# Fitting a nanobody to a DUF5348 domain

How can one protein surface satisfy charged, polar and oily neighbours at once? The site on the DUF5348 domain-containing protein from Virgibacillus siamensis mixes acidic and basic side chains with aromatic rings, aliphatic groups and exposed loop backbone. A binder has to cover the nonpolar parts while replacing the hydrogen bonds that the polar parts would otherwise make with water.

Target sequence: MTEGVMTYEYDRDAWVVEINGYQYTLFCGESFELIVGQRNIPSRLELGENWYIVMEGNVPFDLRISNVYHIYI

The starting binder is a nanobody (VHH) of 126 residues: EVQLQASGGGLVQAGGSLRLSCAASGRTDDIIRMAWFRQAPGKEREFVTAIIVKSGATSYTDSVKGRFTISRDNAKNTVYLEMNSLKPEDTAVYYCATRNRSTDGSGFSDRYYDYWGQGTQVTVSS

Modelled complex:
């Protein structure tokens, strides 16, 4: 697993991760770990009305397109 | 700068099928996502389904999964909603909507759809 930075790419309507100089597009249903402080939270990217993730325990969390998210993938 | 024309609604018996169309005109090259919403009398407008233009990825609200299918014709800038196994609770005005790329690229907290069609009535009788 590698740490990456997940950002929204507006003109593609997609979330992308940069890993080792390469850009990787996350697909709907793709799993990763969200890094929050000292915790790595198993999460899955989903599209509803807008982009969100489902964290461990079936907990939905709306993504903000202006935010940067740190993940392991 | 985008106009959306929804059509294909009507009256149908429960268990029946309908196909809605939403034709886009104007600045259609900027469209990045297309969606259907619906509003039943006395209720708030609710999300039904969406399709991402570039990837073709789709999403559906739970109550329509397995019954409704969204699709898109790139050449015609048209999105479709195939509705099968219709129920009286599907009765609503159906609206198509688009999200467009921002020309300034700001990305600030913009979660809304930019352009809306006038809607088409779907009535499902029991």
């Amino acid at each position: 697993m590698t740490e990456g930075v997940m950002t929204y790419e507006y003109d593609r309507d997609a979330w992308v991760v940069e890993i080792n100089g390469y850009q990787y597009t996350l697909f709907c249903g793709e799993s990763f770990e969200l890094i929050v402080g000292q915790r790595n939270i198993p999460s899955r990217l989903e599209l509803g009305e807008n982009w969100y993730i489902v964290m461990e325990g079936n907990v939905p969390f709306d993504l903000r397109i202006s935010n940067v998210y740190h993940i392991y993938i | 700068e985008v106009q959306l024309q929804a059509s294909g609604g009507g009256l149908v018996q429960a268990g029946g099928s309908l196909r809605l169309s939403c034709a886009a005109s104007g600045r259609t090259d900027d469209i990045i996502r297309m969606a259907w919403f619906r509003q039943a009398p006395g209720k708030e407008r609710e999300f039904v389904t969406a399709i991402i233009v570039k990837s073709g990825a789709t999403s559906y609200t739970d109550s329509v999964k397995g019954r409704f299918t969204i699709s898109r014709d790139n050449a015609k800038n048209t999105v479709y909603l195939e509705m099968n196994s219709l129920k009286p609770e599907d009765t609503a005005v159906y609206y198509c909507a688009t999200r467009n790329r921002s020309t300034d690229g700001s990305g600030f907290s913009d979660r809304y759809y930019d352009y809306w069609g006038q809607g088409t009535q779907v009535t499902v009788s029991s």

All structures here are computed, and every change in binding is a prediction rather than a measurement. Residues are numbered sequentially along each chain, not by an antibody scheme, and the nanobody's three binding loops are CDR1, CDR2 and CDR3. Each candidate mutates the template, meaning the best design so far, and is compared with it.

## Candidate 1

What happens with K54N+R99D, in CDR2 and CDR3?

The pair is predicted to be strongly deleterious. In the template, K54 lies against target R12, while R99 grazes target Y8, Y10, N50 and I65. The candidate has no reliable bound structure. Shortening residue 54 may remove useful packing, and an acid at 99 may suit its largely nonpolar neighbours poorly, but the effects cannot be separated.

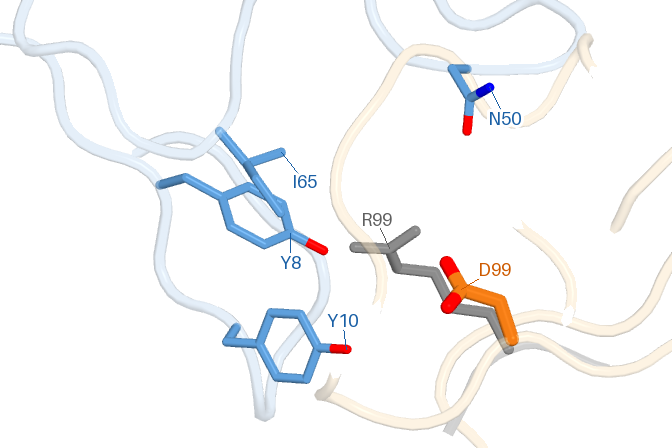
R99D overlaid on the template's pose near target Y8, Y10, N50 and I65, with the old side chain gray, the new one orange and target residues blue. Dashes in these pictures mark polar contacts in a single prediction; the description keeps to bonds found in a majority of the models.

## Candidate 2

How does the nanobody respond to S59I+G107Y?

Together they are predicted to diminish binding sharply. S59 in CDR2 contacts target L47 and G48 and hydrogen-bonds to the G48 backbone; isoleucine keeps only L47. In CDR3, Y107 gives up glycine's faint contact with target I65, and binder R111 loses its backbone hydrogen bond to target N50. The lost polar bonds may explain the decline, though either mutation could be responsible.

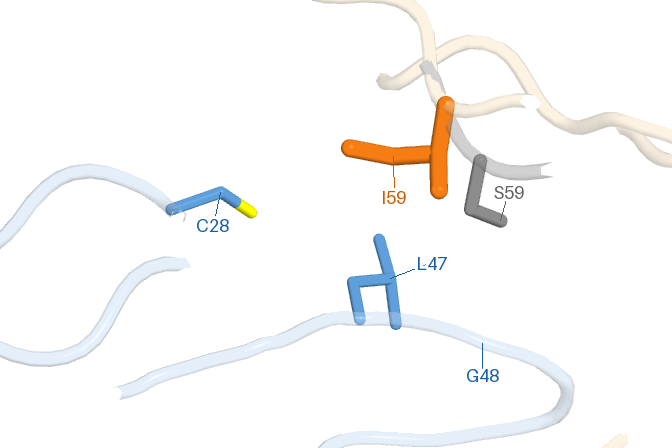
S59I beside target C28, L47 and G48.

## Candidate 3

Does S109Y in CDR3 make a difference?

It is predicted to be neutral, so the template stays. Serine only brushes target I65, and tyrosine finds no lasting partner. A larger side chain apparently adds little when it has nothing to rest on.

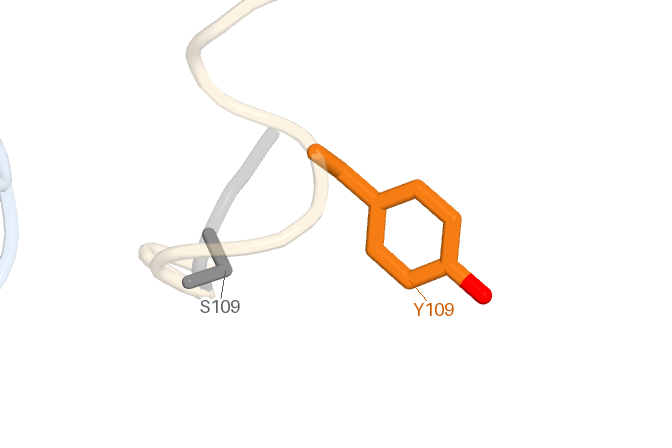
S109Y with the old binder overlaid on the new pose and no target residue near enough to draw.

## Candidate 4

What if the mutations are I52K+S109Y?

This combination is predicted to be highly deleterious. I52 in CDR2 nestles against target D13, L47 and W51, and the candidate cannot be placed with confidence. Since S109Y alone is neutral, I52K is the likely cause. Lysine might seem a match for the target's aspartate, but it would also bring charge against leucine and tryptophan.

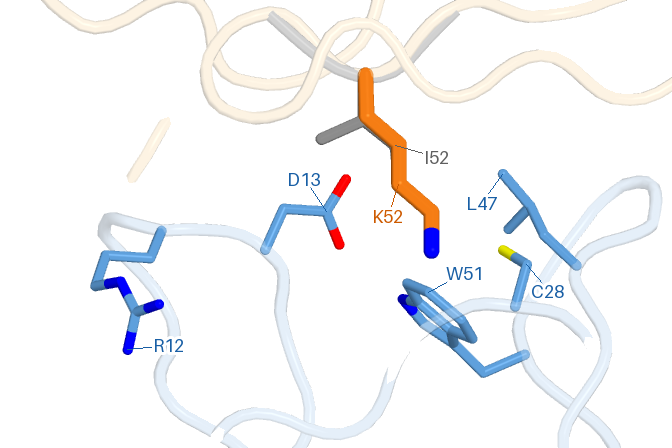
I52K overlaid on the template's pose among target R12, D13, C28, L47 and W51.

## Candidate 5

What follows from N100K+D110N, both in CDR3?

Their net effect is predicted to be neutral. The backbone hydrogen bond from N100 to target Y10 disappears, and residue 110 trades a glancing contact with target I65 for one with R64. Binder S59 also leaves target G48, and binder R111 loses its salt bridge to target D62. These contacts seem dispensable here, but nothing is gained and the template stands.

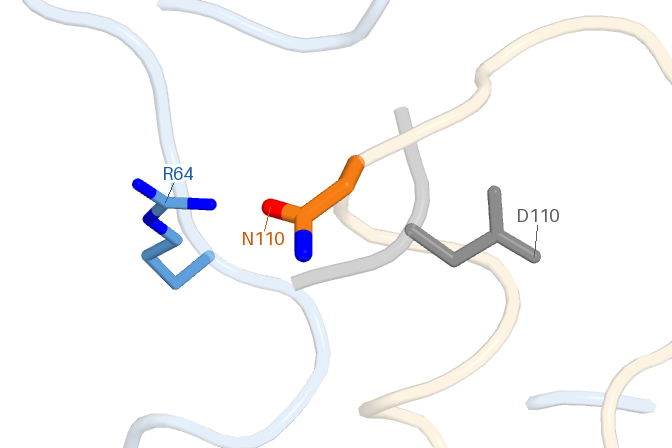
D110N near target R64, with the old binder overlaid on the new pose.

## Candidate 6

What does removing a side chain through D110G do?

This too is predicted to be neutral. Aspartate's marginal contact with target I65 goes, as do the links from binder N100 and R101 to target Y10 and the bridge from binder R111 to target D62. Glycine may loosen CDR3, yet the contacts do not explain why this costs so little.

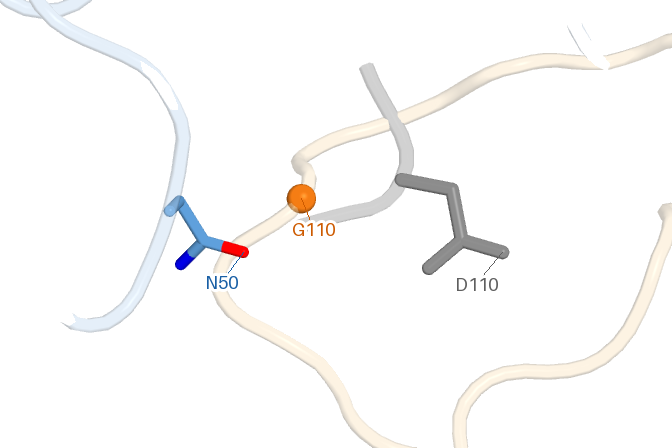
D110G near target N50, with the old binder overlaid on the new pose.

## Candidate 7

How does I52Y fare in CDR2?

Tyrosine is predicted to diminish binding severely. Isoleucine's fit against target D13, L47 and W51 gives way to an uncertain binding mode. Taken with I52K, this suggests a space suited to a compact hydrophobic side chain, with little tolerance for extra length or a polar tip.

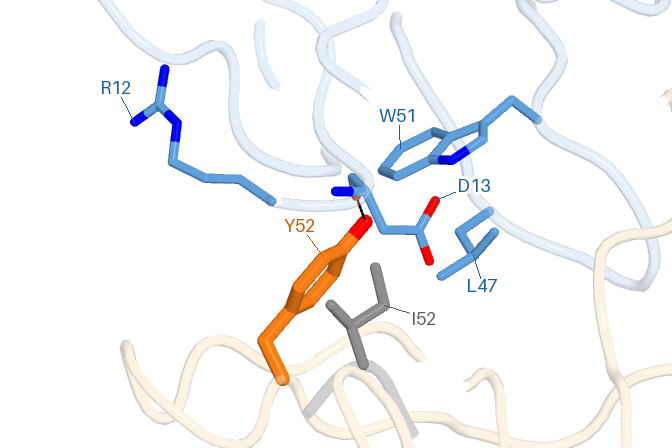
I52Y among target R12, D13, L47 and W51.

## Candidate 8

What comes of the conservative CDR3 pair D110E+Y113F?

A strongly deleterious effect is predicted, with no dependable pose. D110 has only a slight contact with target I65, whereas Y113 hydrogen-bonds to the backbone of target E49. Phenylalanine lacks the hydroxyl for that bond. Because position 110 accepts asparagine and glycine, Y113F is the stronger suspect, although it is not tested alone.

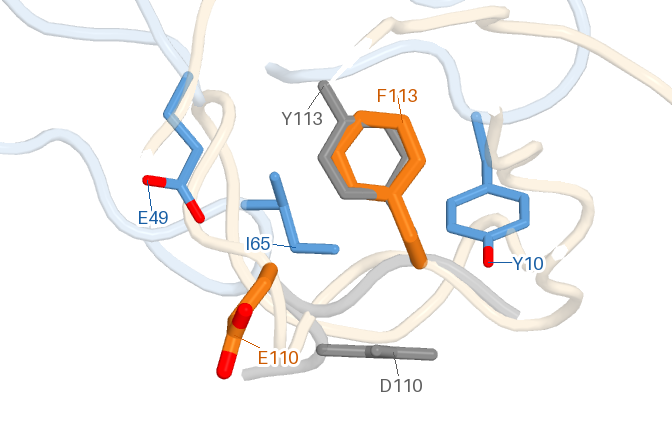
D110E+Y113F overlaid on the template's pose near target Y10, E49 and I65.

## Candidate 9

What is the effect of R33T in CDR1?

On its own, this mutation is predicted to be highly deleterious. R33 forms a salt bridge with target D13 and hydrogen bonds to target N50 and the E49 backbone. With threonine, no convincing complex emerges. Arginine's long reach and multiple hydrogen-bond donors probably tie these parts of the site together in a way a short, uncharged residue cannot.

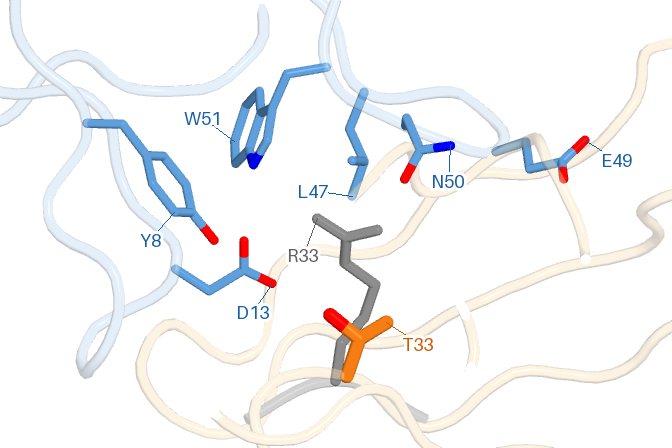
R33T overlaid on the template's pose near target D13, E49, N50 and W51.

## Candidate 10

Does N100M in CDR3 change the picture?

Methionine is predicted to be neutral and is not kept. Residue 100 loses its backbone hydrogen bond to target Y10, and binder R101 leaves that ring, while binder S59 gains a bond to the target L47 backbone. Like lysine, methionine makes no stable contact, suggesting that this side chain contributes little.

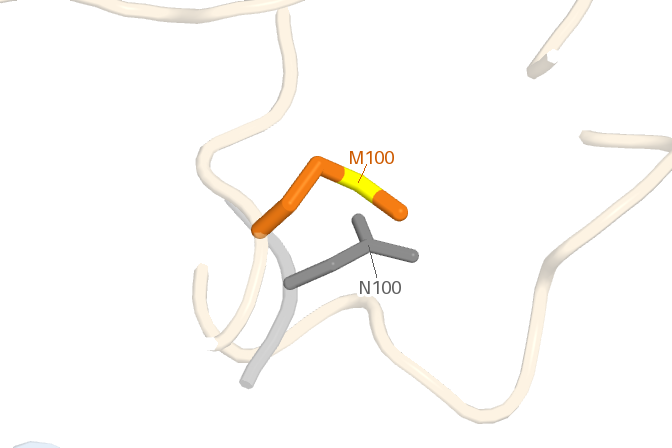
N100M, with no target residue close enough to be shown.

## Candidate 11

What does K54Y do in CDR2?

It is predicted to boost binding, and the candidate becomes the template. Both lysine and tyrosine lie against target R12, but tyrosine removes a pairing of like charges and offers an aromatic face to the arginine. That chemistry plausibly accounts for the gain, which comes even though binder N100 and R101 lose their contacts with target Y10.

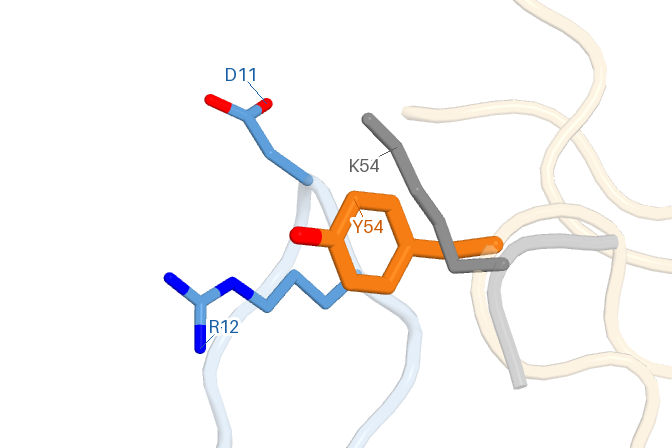
K54Y beside target D11 and R12.

## Candidate 12

How does the new template take R33Q+Y54N?

The two are predicted to diminish binding drastically, and the complex is no longer well defined. Glutamine can donate hydrogen bonds but cannot reproduce R33's salt bridge to target D13, while asparagine removes the ring beside target R12. The result agrees with R33T, though both mutations may contribute.

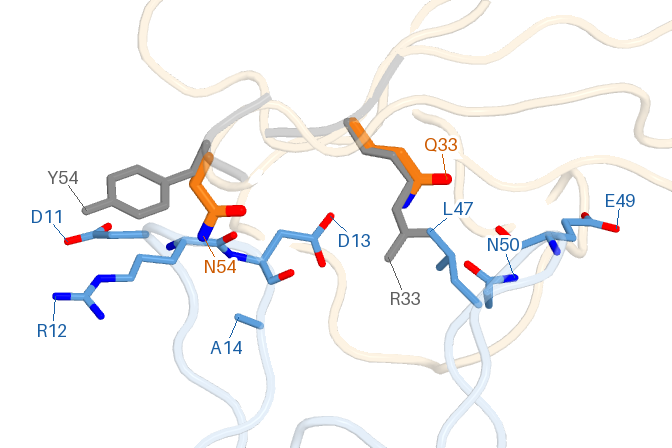
R33Q+Y54N overlaid on the template's pose near target R12, D13, E49 and N50.

## Candidate 13

Where does Y54S+D110E lead?

This pair is predicted to be deleterious. Serine still touches target R12 and adds a hydrogen bond to its backbone. In this template, D110 contacts target R64 and I65 and bonds to the I65 backbone; glutamate gives up the I65 packing but adds bonds to target S66. The extra hydrogen bonds may simply fail to repay the loss of the ring at 54, although neither mutation is isolated.

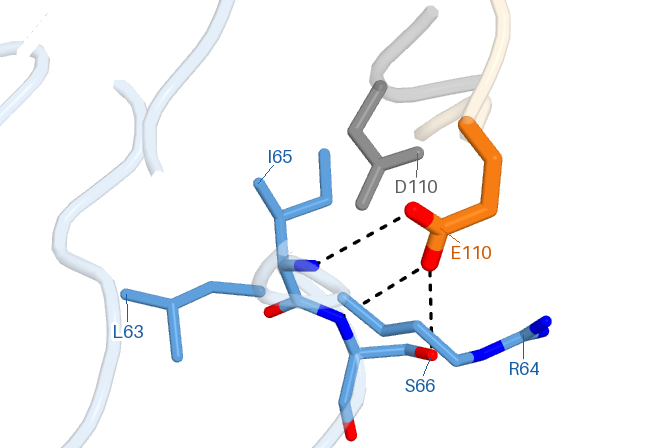
D110E beside target L63, R64, I65 and S66.

## Candidate 14

What about F108Y+D110P in CDR3?

Binding is predicted to diminish. F108 rests on target Y10 and I65, whereas tyrosine shifts to target S66. Proline drops D110's contacts with target R64 and I65, and binder R111 loses its bridge to target D62, although binder S59 gains a bond to the L47 backbone. Either the added hydroxyl or proline's rigid backbone could be displacing the loop.

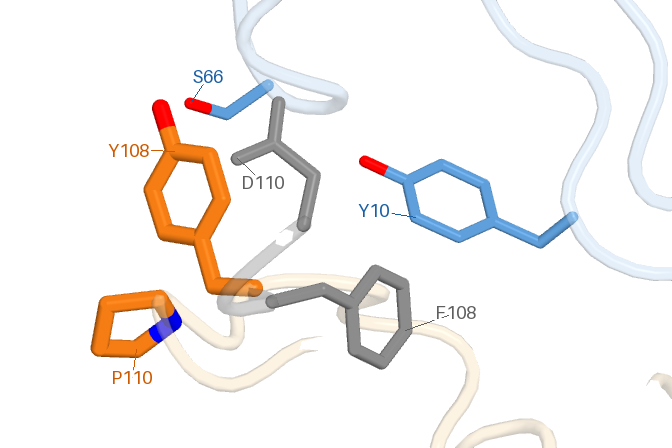
F108Y+D110P near target Y10 and S66, with the old binder overlaid on the new pose.

## Candidate 15

What results from A57Y+D114R, in CDR2 and CDR3?

The combination is predicted to be beneficial, and both mutations enter the template. Alanine scarcely reaches target C28, while tyrosine covers C28 and L47. Binder Y113 also gains packing against target E49. Residue 114 has no consistent contact before or after, so covering the nonpolar patch is the more direct explanation, but the charge reversal could help indirectly.

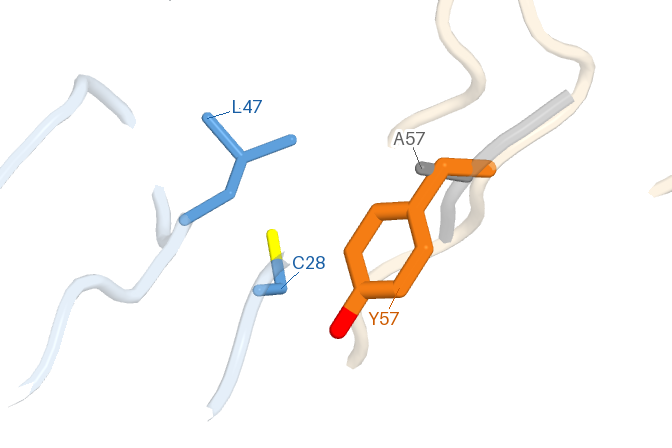
A57Y beside target C28 and L47.

## Candidate 16

How does R99F+Y112L play out in CDR3?

These mutations are predicted to boost binding and are carried forward together. R99 only skims target N50 and I65, whereas phenylalanine settles against I65, a natural hydrophobic partner. Binder I32 and R101 gain contact with target Y10, and binder D110 bonds to the target S66 backbone. Residue 112 has no regular partner in either form, though it might share the credit by influencing the loop's shape.

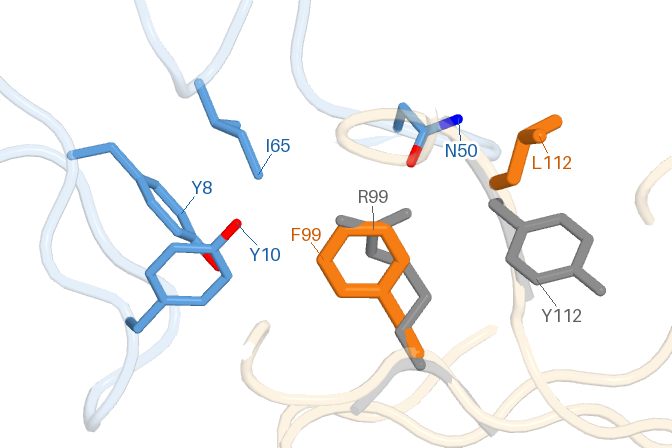
R99F+Y112L near target Y8, Y10, N50 and I65.

## Candidate 17

What is expected of R101L+G107Y in CDR3?

A steep decline in binding is predicted, with no trustworthy pose. R101 now lies on target Y10 and forms a salt bridge with target D11, which leucine cannot make. G107 has no persistent contact, but its flexibility may matter to the loop. G107Y also appears in candidate 2, so it is suspect without being isolated.

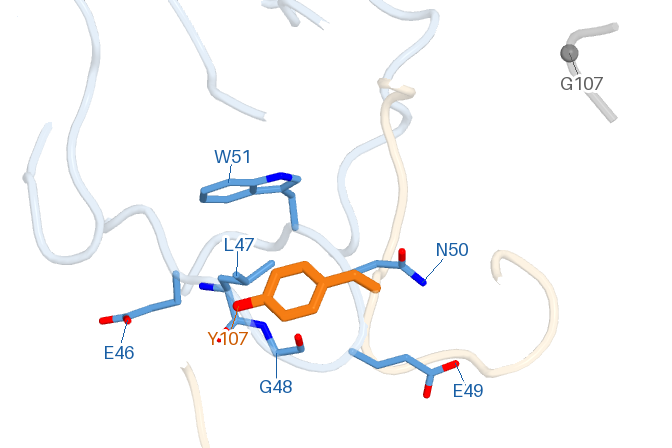
G107Y overlaid on the template's pose near target residues E46 to W51.

## Candidate 18

Does adding a hydroxyl through F99Y matter?

The mutation is predicted to be neutral, and phenylalanine stays. Firm packing on target I65 becomes light contact with target Y8, N50 and I65, and binder D110 loses its hydrogen bonds to target S66. Either ring seems acceptable at 99, and those bonds appear to be optional.

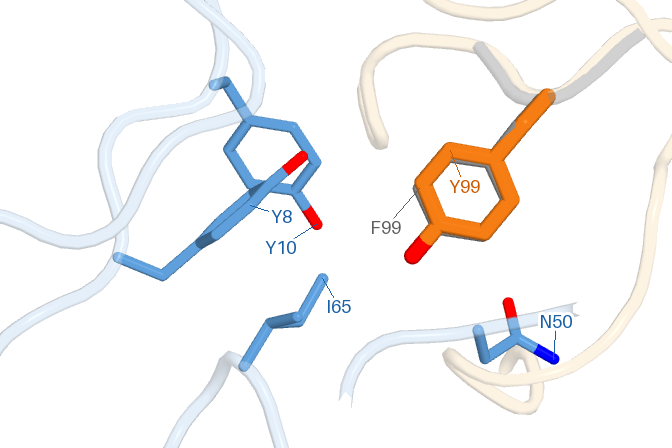
F99Y among target Y8, Y10, N50 and I65.

## Candidate 19

What happens with F99E+Y113W in CDR3?

The pair is predicted to be severely deleterious, leaving the bound arrangement unresolved. Glutamate puts a charge where F99 meets target I65. Tryptophan replaces Y113, which lies against target E49 and bonds to its backbone, with a bulkier ring lacking the hydroxyl. Each change echoes an earlier setback, R99D or Y113F, but all four come paired with another mutation.

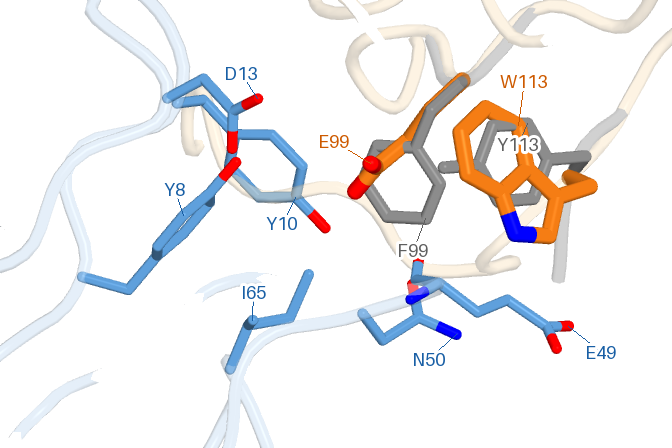
F99E+Y113W overlaid on the template's pose near target Y8, Y10, E49, N50 and I65.

## The resulting design

The best design is candidate 16, which carries K54Y+A57Y+R99F+Y112L+D114R. It is predicted to bind far better than the starting nanobody, and its interface is modelled with confidence.

Final sequence: EVQLQASGGGLVQAGGSLRLSCAASGRTDDIIRMAWFRQAPGKEREFVTAIIVYSGYTSYTDSVKGRFTISRDNAKNTVYLEMNSLKPEDTAVYYCATFNRSTDGSGFSDRLYRYWGQGTQVTVSS

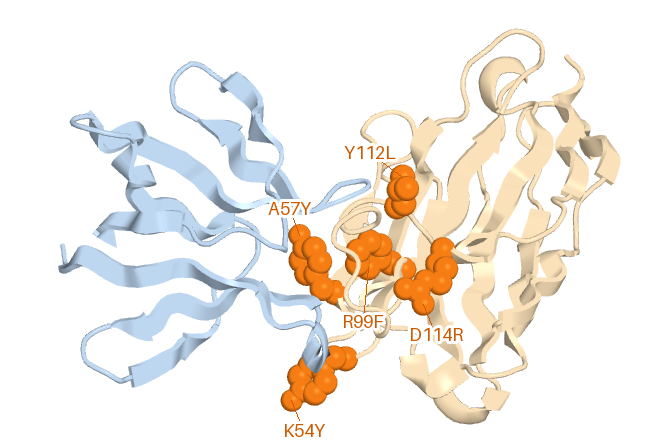
The whole final complex, with the target pale blue, the binder pale orange and side chains that differ from the start as orange spheres.

## What this target wants

The predictions favor keeping two anchors: arginine at binder position 33, joining target D13, E49 and N50, and compact, hydrophobic isoleucine at 52, against target D13, L47 and W51. The target's L47–E49 stretch is held by binder framework residues F37 and F47, with backbone hydrogen bonds from binder S59 and Y113. Those two hydroxyls look worth preserving, though the evidence comes from paired mutations.

Around this core, the predictions favor aromatic rings that reach a partner: tyrosine at binder 54 against target R12 and, less directly supported, tyrosine at 57 over target C28 and L47 and phenylalanine or tyrosine at 99 near target I65. Complementary charges complete the modelled interface, with binder R101, D110 and R111 facing target D11, R64 and D62, although the last pairing can be lost without predicted cost.

The predictions argue against shortening binder R33 or putting a long or charged residue at 52, and more tentatively against acids at 99, proline at 110 and bulk at 107. Larger side chains at 100 and 109, which find no target surface, offer no predicted gain.